Biochemist: The target is a DUF4936 family protein from a Betaproteobacteria bacterium.

Target sequence: MNYYVYYKLDPERLGELRPAIEALFKAVEREFGVRGRWMRRRDDPATYMEVYEGIADEAAFEAMLGREGAKLGLPRKVERFVSA

Starting minibinder: SKEMEEYMKTLSPEQQQALQNMMDFFGGEDAGFASKEAGEQFAFELHRRMMAGEPIDGPLFETEEQEAERLAQ

Predicted starting complex, target first:
Amino acid sequence: MNYYVYYKLDPERLGELRPAIEALFKAVEREFGVRGRWMRRRDDPATYMEVYEGIADEAAFEAMLGREGAKLGLPRKVERFVSA
Amino acid sequence: SKEMEEYMKTLSPEQQQALQNMMDFFGGEDAGFASKEAGEQFAFELHRRMMAGEPIDGPLFETEEQEAERLAQ
Repeated sequence: MNYYVYYKLDPERLGELRPAIEALFKAVEREFGVRGRWMRRRDDPATYMEVYEGIADEAAFEAMLGREGAKLGLPRKVERFVSA
Repeated sequence: SKEMEEYMKTLSPEQQQALQNMMDFFGGEDAGFASKEAGEQFAFELHRRMMAGEPIDGPLFETEEQEAERLAQ
């Protein structure tokens, strides 16, 4: 399962939030063996996306994503798609 | 749009909800597009790539490393 997490982030808050996002990526890699990628829209530097490809344990990943995501204090959207 | 309506008919309920969520997000007033329709078209293309397993990085989104490489050219 591939997961896409997207949201608006004020660029002034980037320095504040980057360590938390990097910590989330480390936790996901440790627990699920998947490297998260952190992206920004080319035409809008306030729109971000996290990409997690090839998640096998969907229930456990979604639980971690929900717990760790809540700590960020952002209105994050999450969509999931079957791997092609 | 007819193309979008036909595409939505091929989707599961969960996939339809994902497309609607994305259209609401990218078609919103603060999404940075010239119009609601432009933002919704962006969401449609993004959803199509996600469904097909096509890359979204480089054309629509980019990592910090990809941005640095592009700006250095």

Structural biologist: Every structure and change in binding discussed here is computed rather than measured.

Biochemist: How does the starting design, our initial reference, respond to Ala31Gln + Gly32Asn?

Structural biologist: In this binder loop, Ala31's backbone hydrogen-bonds to target Arg41, while Gly32 has no lasting contact. The calculation favors the pair, which becomes the reference. Gln31 adds hydrogen bonds to target Arg41 and Thr47, and Asn32 bonds to the target's Asp43 backbone. The amides probably suit this polar patch, though neither can be credited alone.

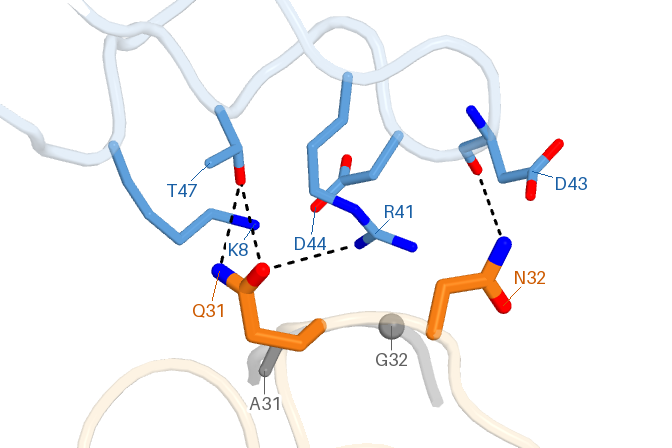
Ala31Gln + Gly32Asn, with old side chains gray, new ones orange, and target Lys8, Arg41, Asp43, Asp44 and Thr47 blue. Throughout, dashed lines are the polar contacts of just the one model drawn; some don't hold up in repeat predictions, and the text doesn't count them.

Biochemist: What about Phe26Lys + Glu62Asp?

Structural biologist: Binder Phe26, in helix 2, rests against target Tyr6 and Arg41; loop residue Glu62 pairs backbones with target Arg40 and salt-bridges Arg42. This trial is strongly disfavored. Asp62 preserves those contacts, but Lys26 trades packing for a positive charge beside target Arg41, the likelier cause.

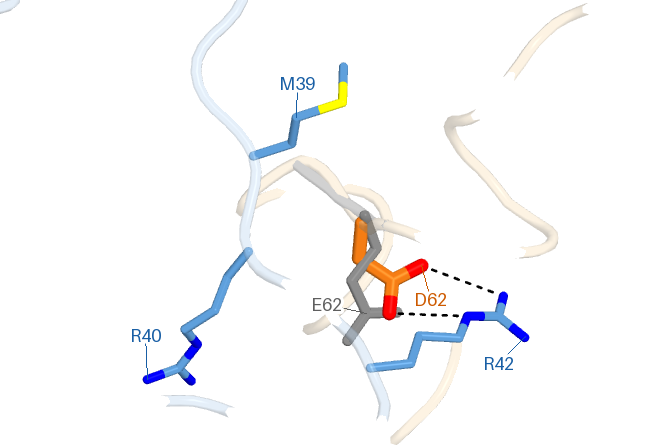
Glu62Asp with target Met39, Arg40 and Arg42.

Biochemist: And Phe25Val + Met50Asp?

Structural biologist: Phe25, in helix 2, lies against target Tyr6, Tyr7, Lys8 and Thr47; Met50, in helix 3, meets target Tyr4, Met49 and Phe81. The calculation heavily disfavors these substitutions. Val25 reaches only Tyr6. Asp50 hydrogen-bonds to target Asn2 and Tyr4, but loses Met49 and brings charge onto a hydrophobic patch. Either change could be costly.

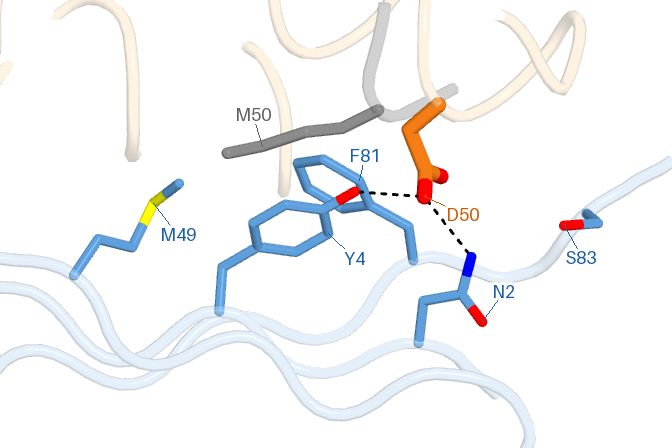
Met50Asp with target Asn2, Tyr4, Met49, Phe81 and Ser83.

Biochemist: How does Phe25His + Ile56Val fare?

Structural biologist: Phe25 covers that same strand surface, and binder loop residue Ile56 touches target Tyr4 and Met39. The pair is disfavored. Val56 keeps its partners and adds target Met49, whereas His25 loses target Lys8 and Thr47. That suggests the smaller, more polar ring fills the site less well.

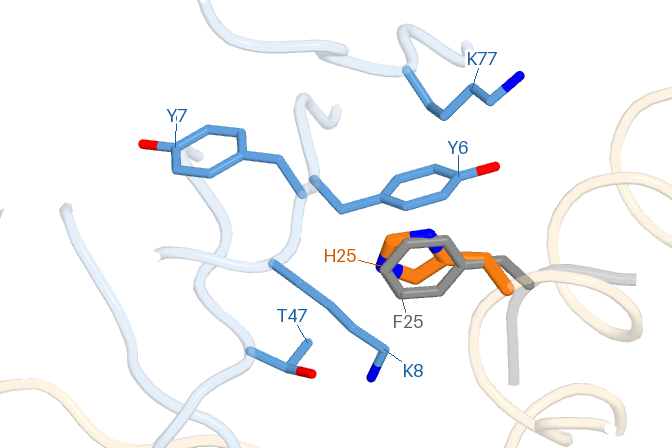
Phe25His with target Tyr6, Tyr7, Lys8, Thr47 and Lys77.

Biochemist: What happens with Met22Ala + Ile56Lys?

Structural biologist: Met22, in helix 2, sits against target Tyr6 and Glu79, and Ile56 against target Tyr4 and Met39. The result is disfavored by the calculation. Ala22 offers only a backbone hydrogen bond to Tyr6. Lys56 leaves Met39, although it hydrogen-bonds to Tyr4 and salt-bridges target Glu53. The new polar contacts apparently fail to repay the lost hydrophobic packing.

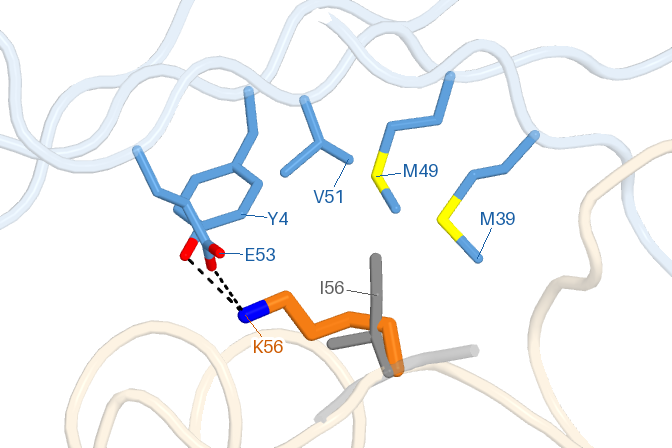
Ile56Lys with target Tyr4, Met39, Met49, Val51 and Glu53.

Biochemist: What does Glu14Tyr + Arg70Trp do?

Structural biologist: Glu14, in helix 2, salt-bridges target Arg80; Arg70, in helix 4, leans on target Arg42 despite their like charges. The calculation disfavors the change. Tyr14 lies along Arg80 and bonds to its backbone, while Trp70 finds no stable partner. Losing Arg70's packing may outweigh any relief from repulsion, but the effects aren't separated.

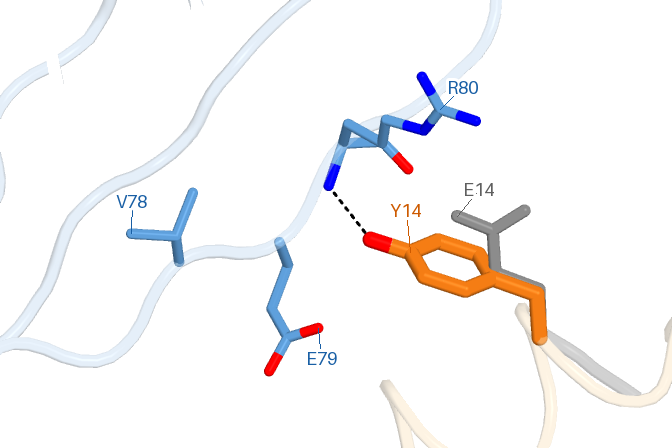
Glu14Tyr with target Val78, Glu79 and Arg80.

Biochemist: And Glu14Arg + Met50Phe?

Structural biologist: Glu14 has its bridge to target Arg80, and Met50 contacts target Tyr4, Met49 and Phe81. The calculation is essentially indifferent, so the reference stays. Phe50 covers the same hydrophobic patch, while Arg14 puts like charges together. The bridge seems dispensable, unless Phe50 compensates for it.

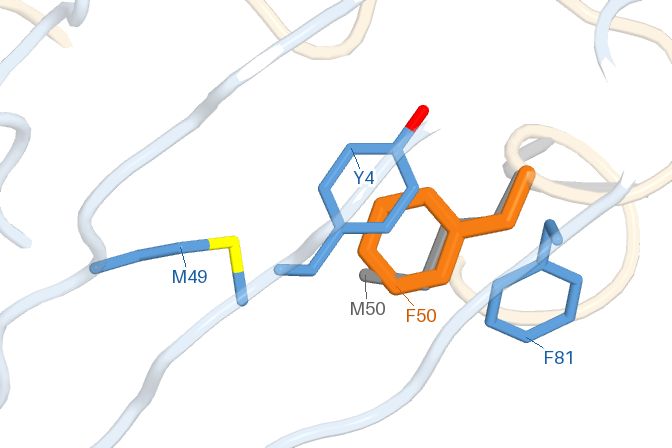
Met50Phe with target Tyr4, Met49 and Phe81.

Biochemist: What comes of Met50Ile + Pro59Asp?

Structural biologist: Met50 occupies that patch, and Pro59, in a binder loop, only grazes target Arg42. This pair is favored and carried forward as the reference. Ile50 retains target Tyr4 and Phe81 but not Met49, and Asp59 remains peripheral. Binder Leu60 regains a backbone hydrogen bond with Arg42. An acid near that arginine might help, but the contacts don't clearly explain the gain.

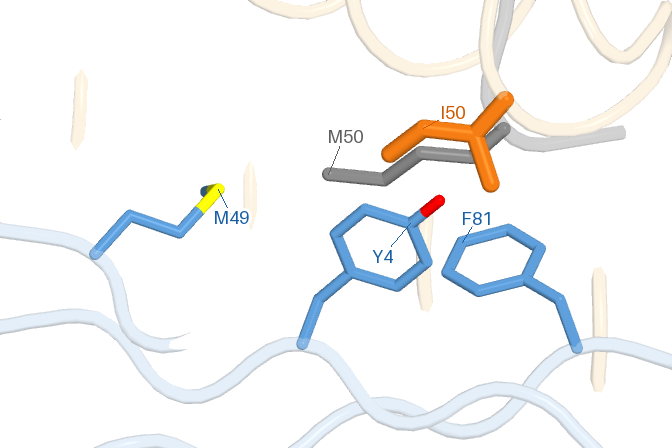
Met50Ile with target Tyr4, Met49 and Phe81.

Biochemist: How about Leu60Tyr + Glu64Leu?

Structural biologist: Leu60 makes that backbone bond, and Glu64, in helix 4, salt-bridges target Arg18. The calculation disfavors the combination. Tyr60 loses the bond and merely skims the target; Leu64 settles against target Leu14, Trp38 and Arg40. Hydrophobic contact may be a poor exchange for this salt bridge, though Tyr60 could also contribute.

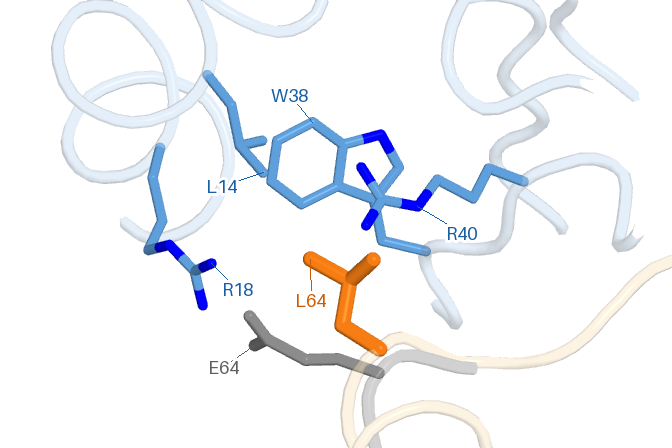
Glu64Leu with target Leu14, Arg18, Trp38 and Arg40.

Biochemist: What is the effect of Glu14Asp + Phe33Val?

Structural biologist: Glu14 pairs with target Arg80, and binder loop residue Phe33 touches target Arg41. Predicted binding hardly moves, and the reference stands. Neither shorter side chain holds a contact, suggesting that both original interactions contribute little.

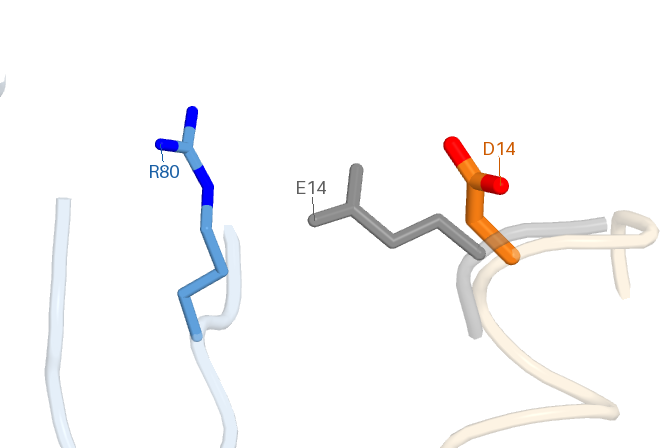
Glu14Asp with target Arg80.

Biochemist: And Ala18Met + Phe25Ile?

Structural biologist: Both lie in helix 2, Ala18 against target Glu79 and Phe25 across target Tyr6, Tyr7, Lys8 and Thr47. This is strongly disfavored by the calculation. Met18 still meets Glu79, but Ile25, like valine, reaches only Tyr6. A branched aliphatic side chain probably cannot replace the ring's broad, flat surface.

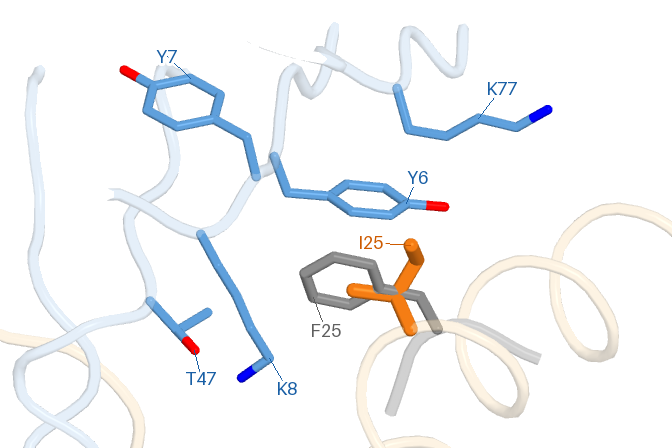
Phe25Ile with target Tyr6, Tyr7, Lys8, Thr47 and Lys77.

Biochemist: Where does Phe25Tyr + Phe33Met land?

Structural biologist: Phe25 fills the site just described, and Phe33 borders target Arg41. The variant comes out about level with the reference and isn't retained. Tyr25 contacts target Tyr6, Tyr7 and Lys77 and hydrogen-bonds to the Lys8 backbone; Met33 disengages. Keeping a six-membered aromatic ring at position 25 appears to preserve the fit.

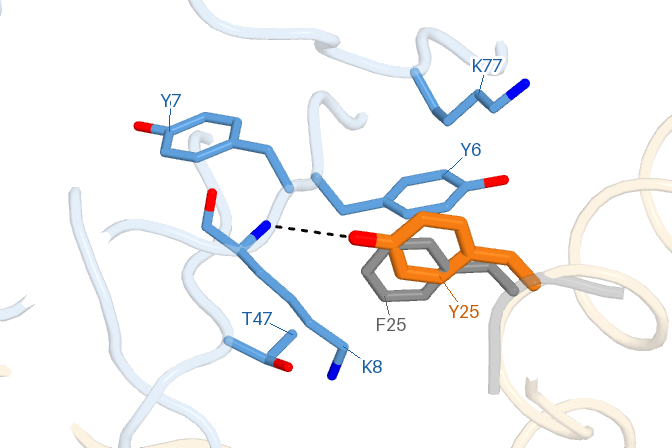
Phe25Tyr with target Tyr6, Tyr7, Lys8, Thr47 and Lys77.

Biochemist: What about Gln31Met + Asn32Gly?

Structural biologist: Gln31 hydrogen-bonds to target Arg41 and Thr47. In this reference, Asn32 bonds to target Arg41 and the Asp43 backbone and touches Asp44. The pair is neither favored nor disfavored, leaving the reference in place. Gly32 loses contact, while Met31 lies against target Lys8 and makes a backbone bond to Arg41. Those gains may compensate, or the amides may matter less than they first appear to.

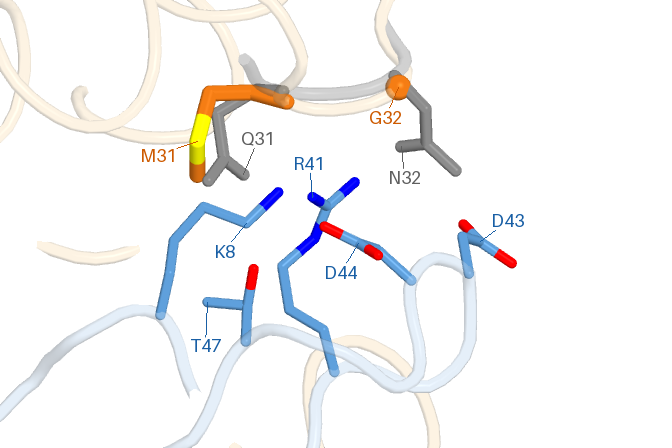
Gln31Met + Asn32Gly with target Lys8, Arg41, Asp43, Asp44 and Thr47.

Biochemist: How does Glu14Arg + Phe26Ile compare?

Structural biologist: Glu14 bridges to target Arg80, and Phe26 spans target Tyr6 and Arg41. The calculation disfavors this variant. Arg14 presses against the like-charged Arg80, and Ile26 keeps only Tyr6. Since Glu14Arg is tolerated alongside Met50Phe, losing the ring at position 26 is the more plausible cause.

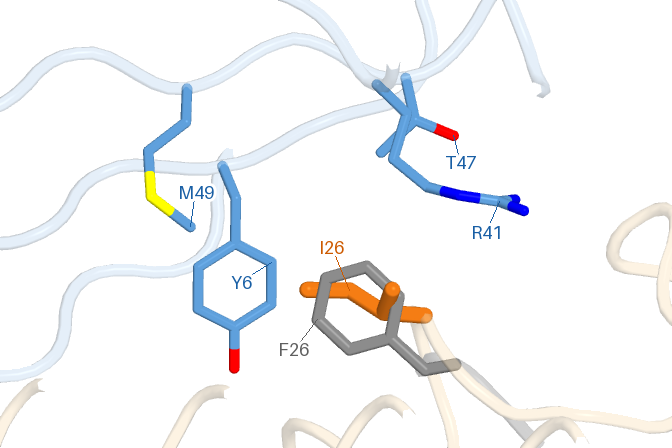
Phe26Ile with target Tyr6, Arg41, Thr47 and Met49.

Biochemist: And Asp30Glu + Asn32Ala?

Structural biologist: Binder loop residue Asp30 touches target Lys8 and makes a backbone hydrogen bond to it; Asn32 engages target Arg41, Asp43 and Asp44. The calculation shows no real preference, so neither substitution is kept. Both new residues lose contact, while binder Gln31 gains a hydrogen bond to target Asp44. This loop seems able to redistribute its interactions.

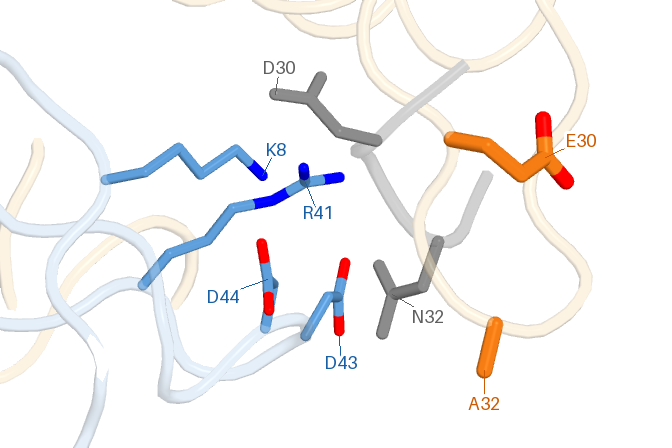
Asp30Glu + Asn32Ala with target Lys8, Arg41, Asp43 and Asp44.

Biochemist: What follows from Gln31Met + Met51Ala?

Structural biologist: Gln31 bonds to target Arg41 and Thr47, and Met51, in helix 3, meets target Phe81. The outcome is neutral and the reference remains. Here Met31 has no settled partner, while Ala51 still reaches Phe81, so a long side chain looks unnecessary at position 51.

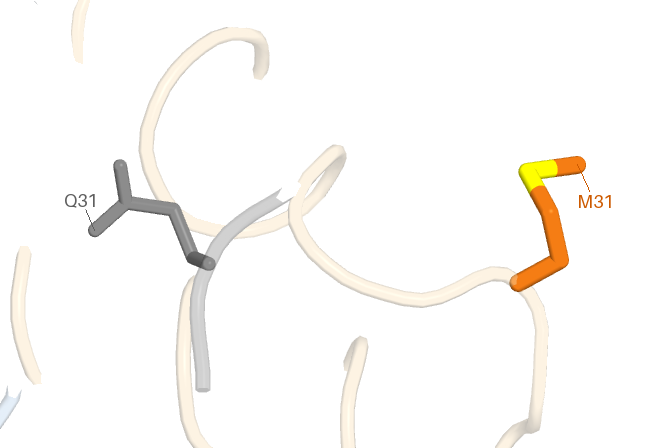
Gln31Met, with the old binder overlaid on the new pose and no target residue near enough to draw.

Biochemist: How is Met22Tyr + Asp30Asn received?

Structural biologist: Met22 contacts target Tyr6 and Glu79, and Asp30 contacts target Lys8. The calculation rates it about equal to the reference, which stays. Tyr22 keeps both partners and adds target Phe81; Asn30 retains the backbone bond to Lys8. Position 22 apparently accepts another bulky residue, though the added contact brings no evident net benefit.

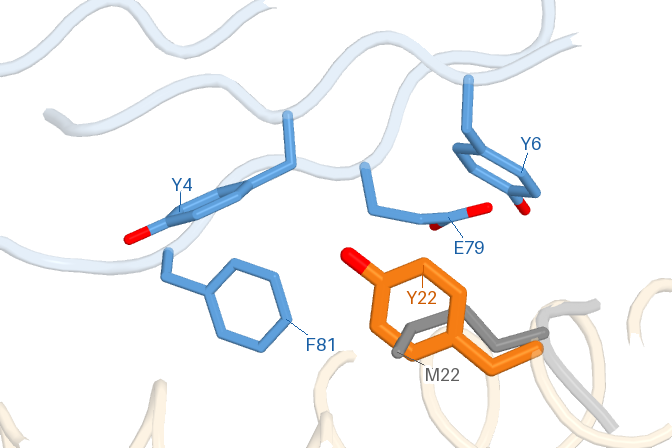
Met22Tyr with target Tyr4, Tyr6, Glu79 and Phe81.

Biochemist: What about Gln31Leu + Ile50Ala?

Structural biologist: Gln31 has its bonds to target Arg41 and Thr47, and Ile50 rests on target Tyr4 and Phe81. Predicted binding is much the same, and the pair isn't adopted. Leu31 disengages, but Ala50 still touches both rings, and binder Leu46 and Ile56 now reach target Met49. Those neighbors may make up for the smaller side chain.

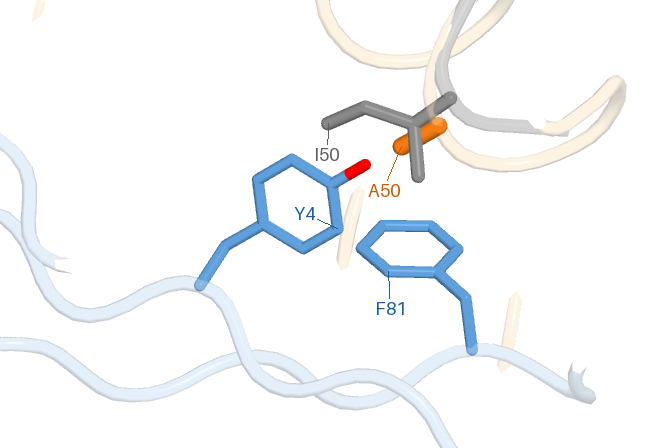
Ile50Ala with target Tyr4 and Phe81.

Biochemist: And Glu14Trp + Phe33Leu?

Structural biologist: Glu14 salt-bridges target Arg80, and Phe33 lies against target Arg41. The calculation neither favors nor disfavors them, so the reference holds. Trp14 spreads over target Met1, Arg80 and Val82, while Leu33 makes no persistent contact. Both positions again look permissive.

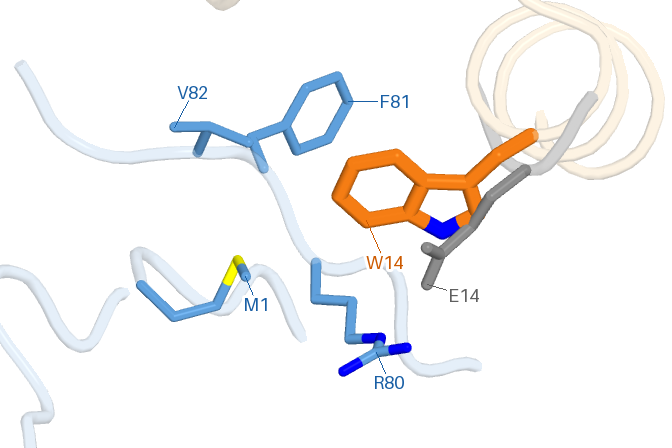
Glu14Trp with target Met1, Arg80, Phe81 and Val82.

Biochemist: Which design is best overall?

Structural biologist: The one carrying Ala31Gln + Gly32Asn + Met50Ile + Pro59Asp. The calculation favors it over the start, and its interface is predicted with confidence.

Final sequence: SKEMEEYMKTLSPEQQQALQNMMDFFGGEDQNFASKEAGEQFAFELHRRIMAGEPIDGDLFETEEQEAERLAQ

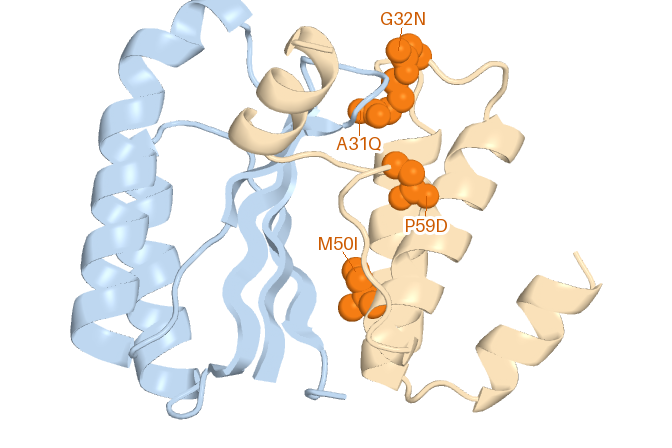
The whole final complex, with the target pale blue, the binder pale orange and side chains that differ from the start as orange spheres.

Biochemist: What does this target want from a binder?

Structural biologist: Substitutions come in pairs here, so individual preferences are inferences. The predictions most clearly favor aromatic rings on helix 2: phenylalanine or tyrosine at binder position 25, against target Tyr6 through Lys8, and phenylalanine at 26, near target Tyr6 and Arg41. They also favor bulk at 22 and nonpolar residues at 50 and 56, facing the target's Tyr4, Met39, Met49 and Phe81 patch. Size at 50 seems flexible.

The favored design keeps backbone pairing from binder Leu60 and Glu62 to target Arg42 and Arg40, and salt bridges from binder Glu64 and Glu67 to target Arg18 and Arg40. Binder Phe61 packs broadly there but, like Glu67, is untested. Amides at binder positions 31 and 32 are favored together yet appear replaceable, and positions 14, 30, 33 and 51 tolerate change.

The predictions go against variants with valine, isoleucine or histidine at 25, lysine or isoleucine at 26, alanine at 22, or charge at 50 or 56. They also counsel caution about trading binder Glu64 or Arg70 for a hydrophobic residue.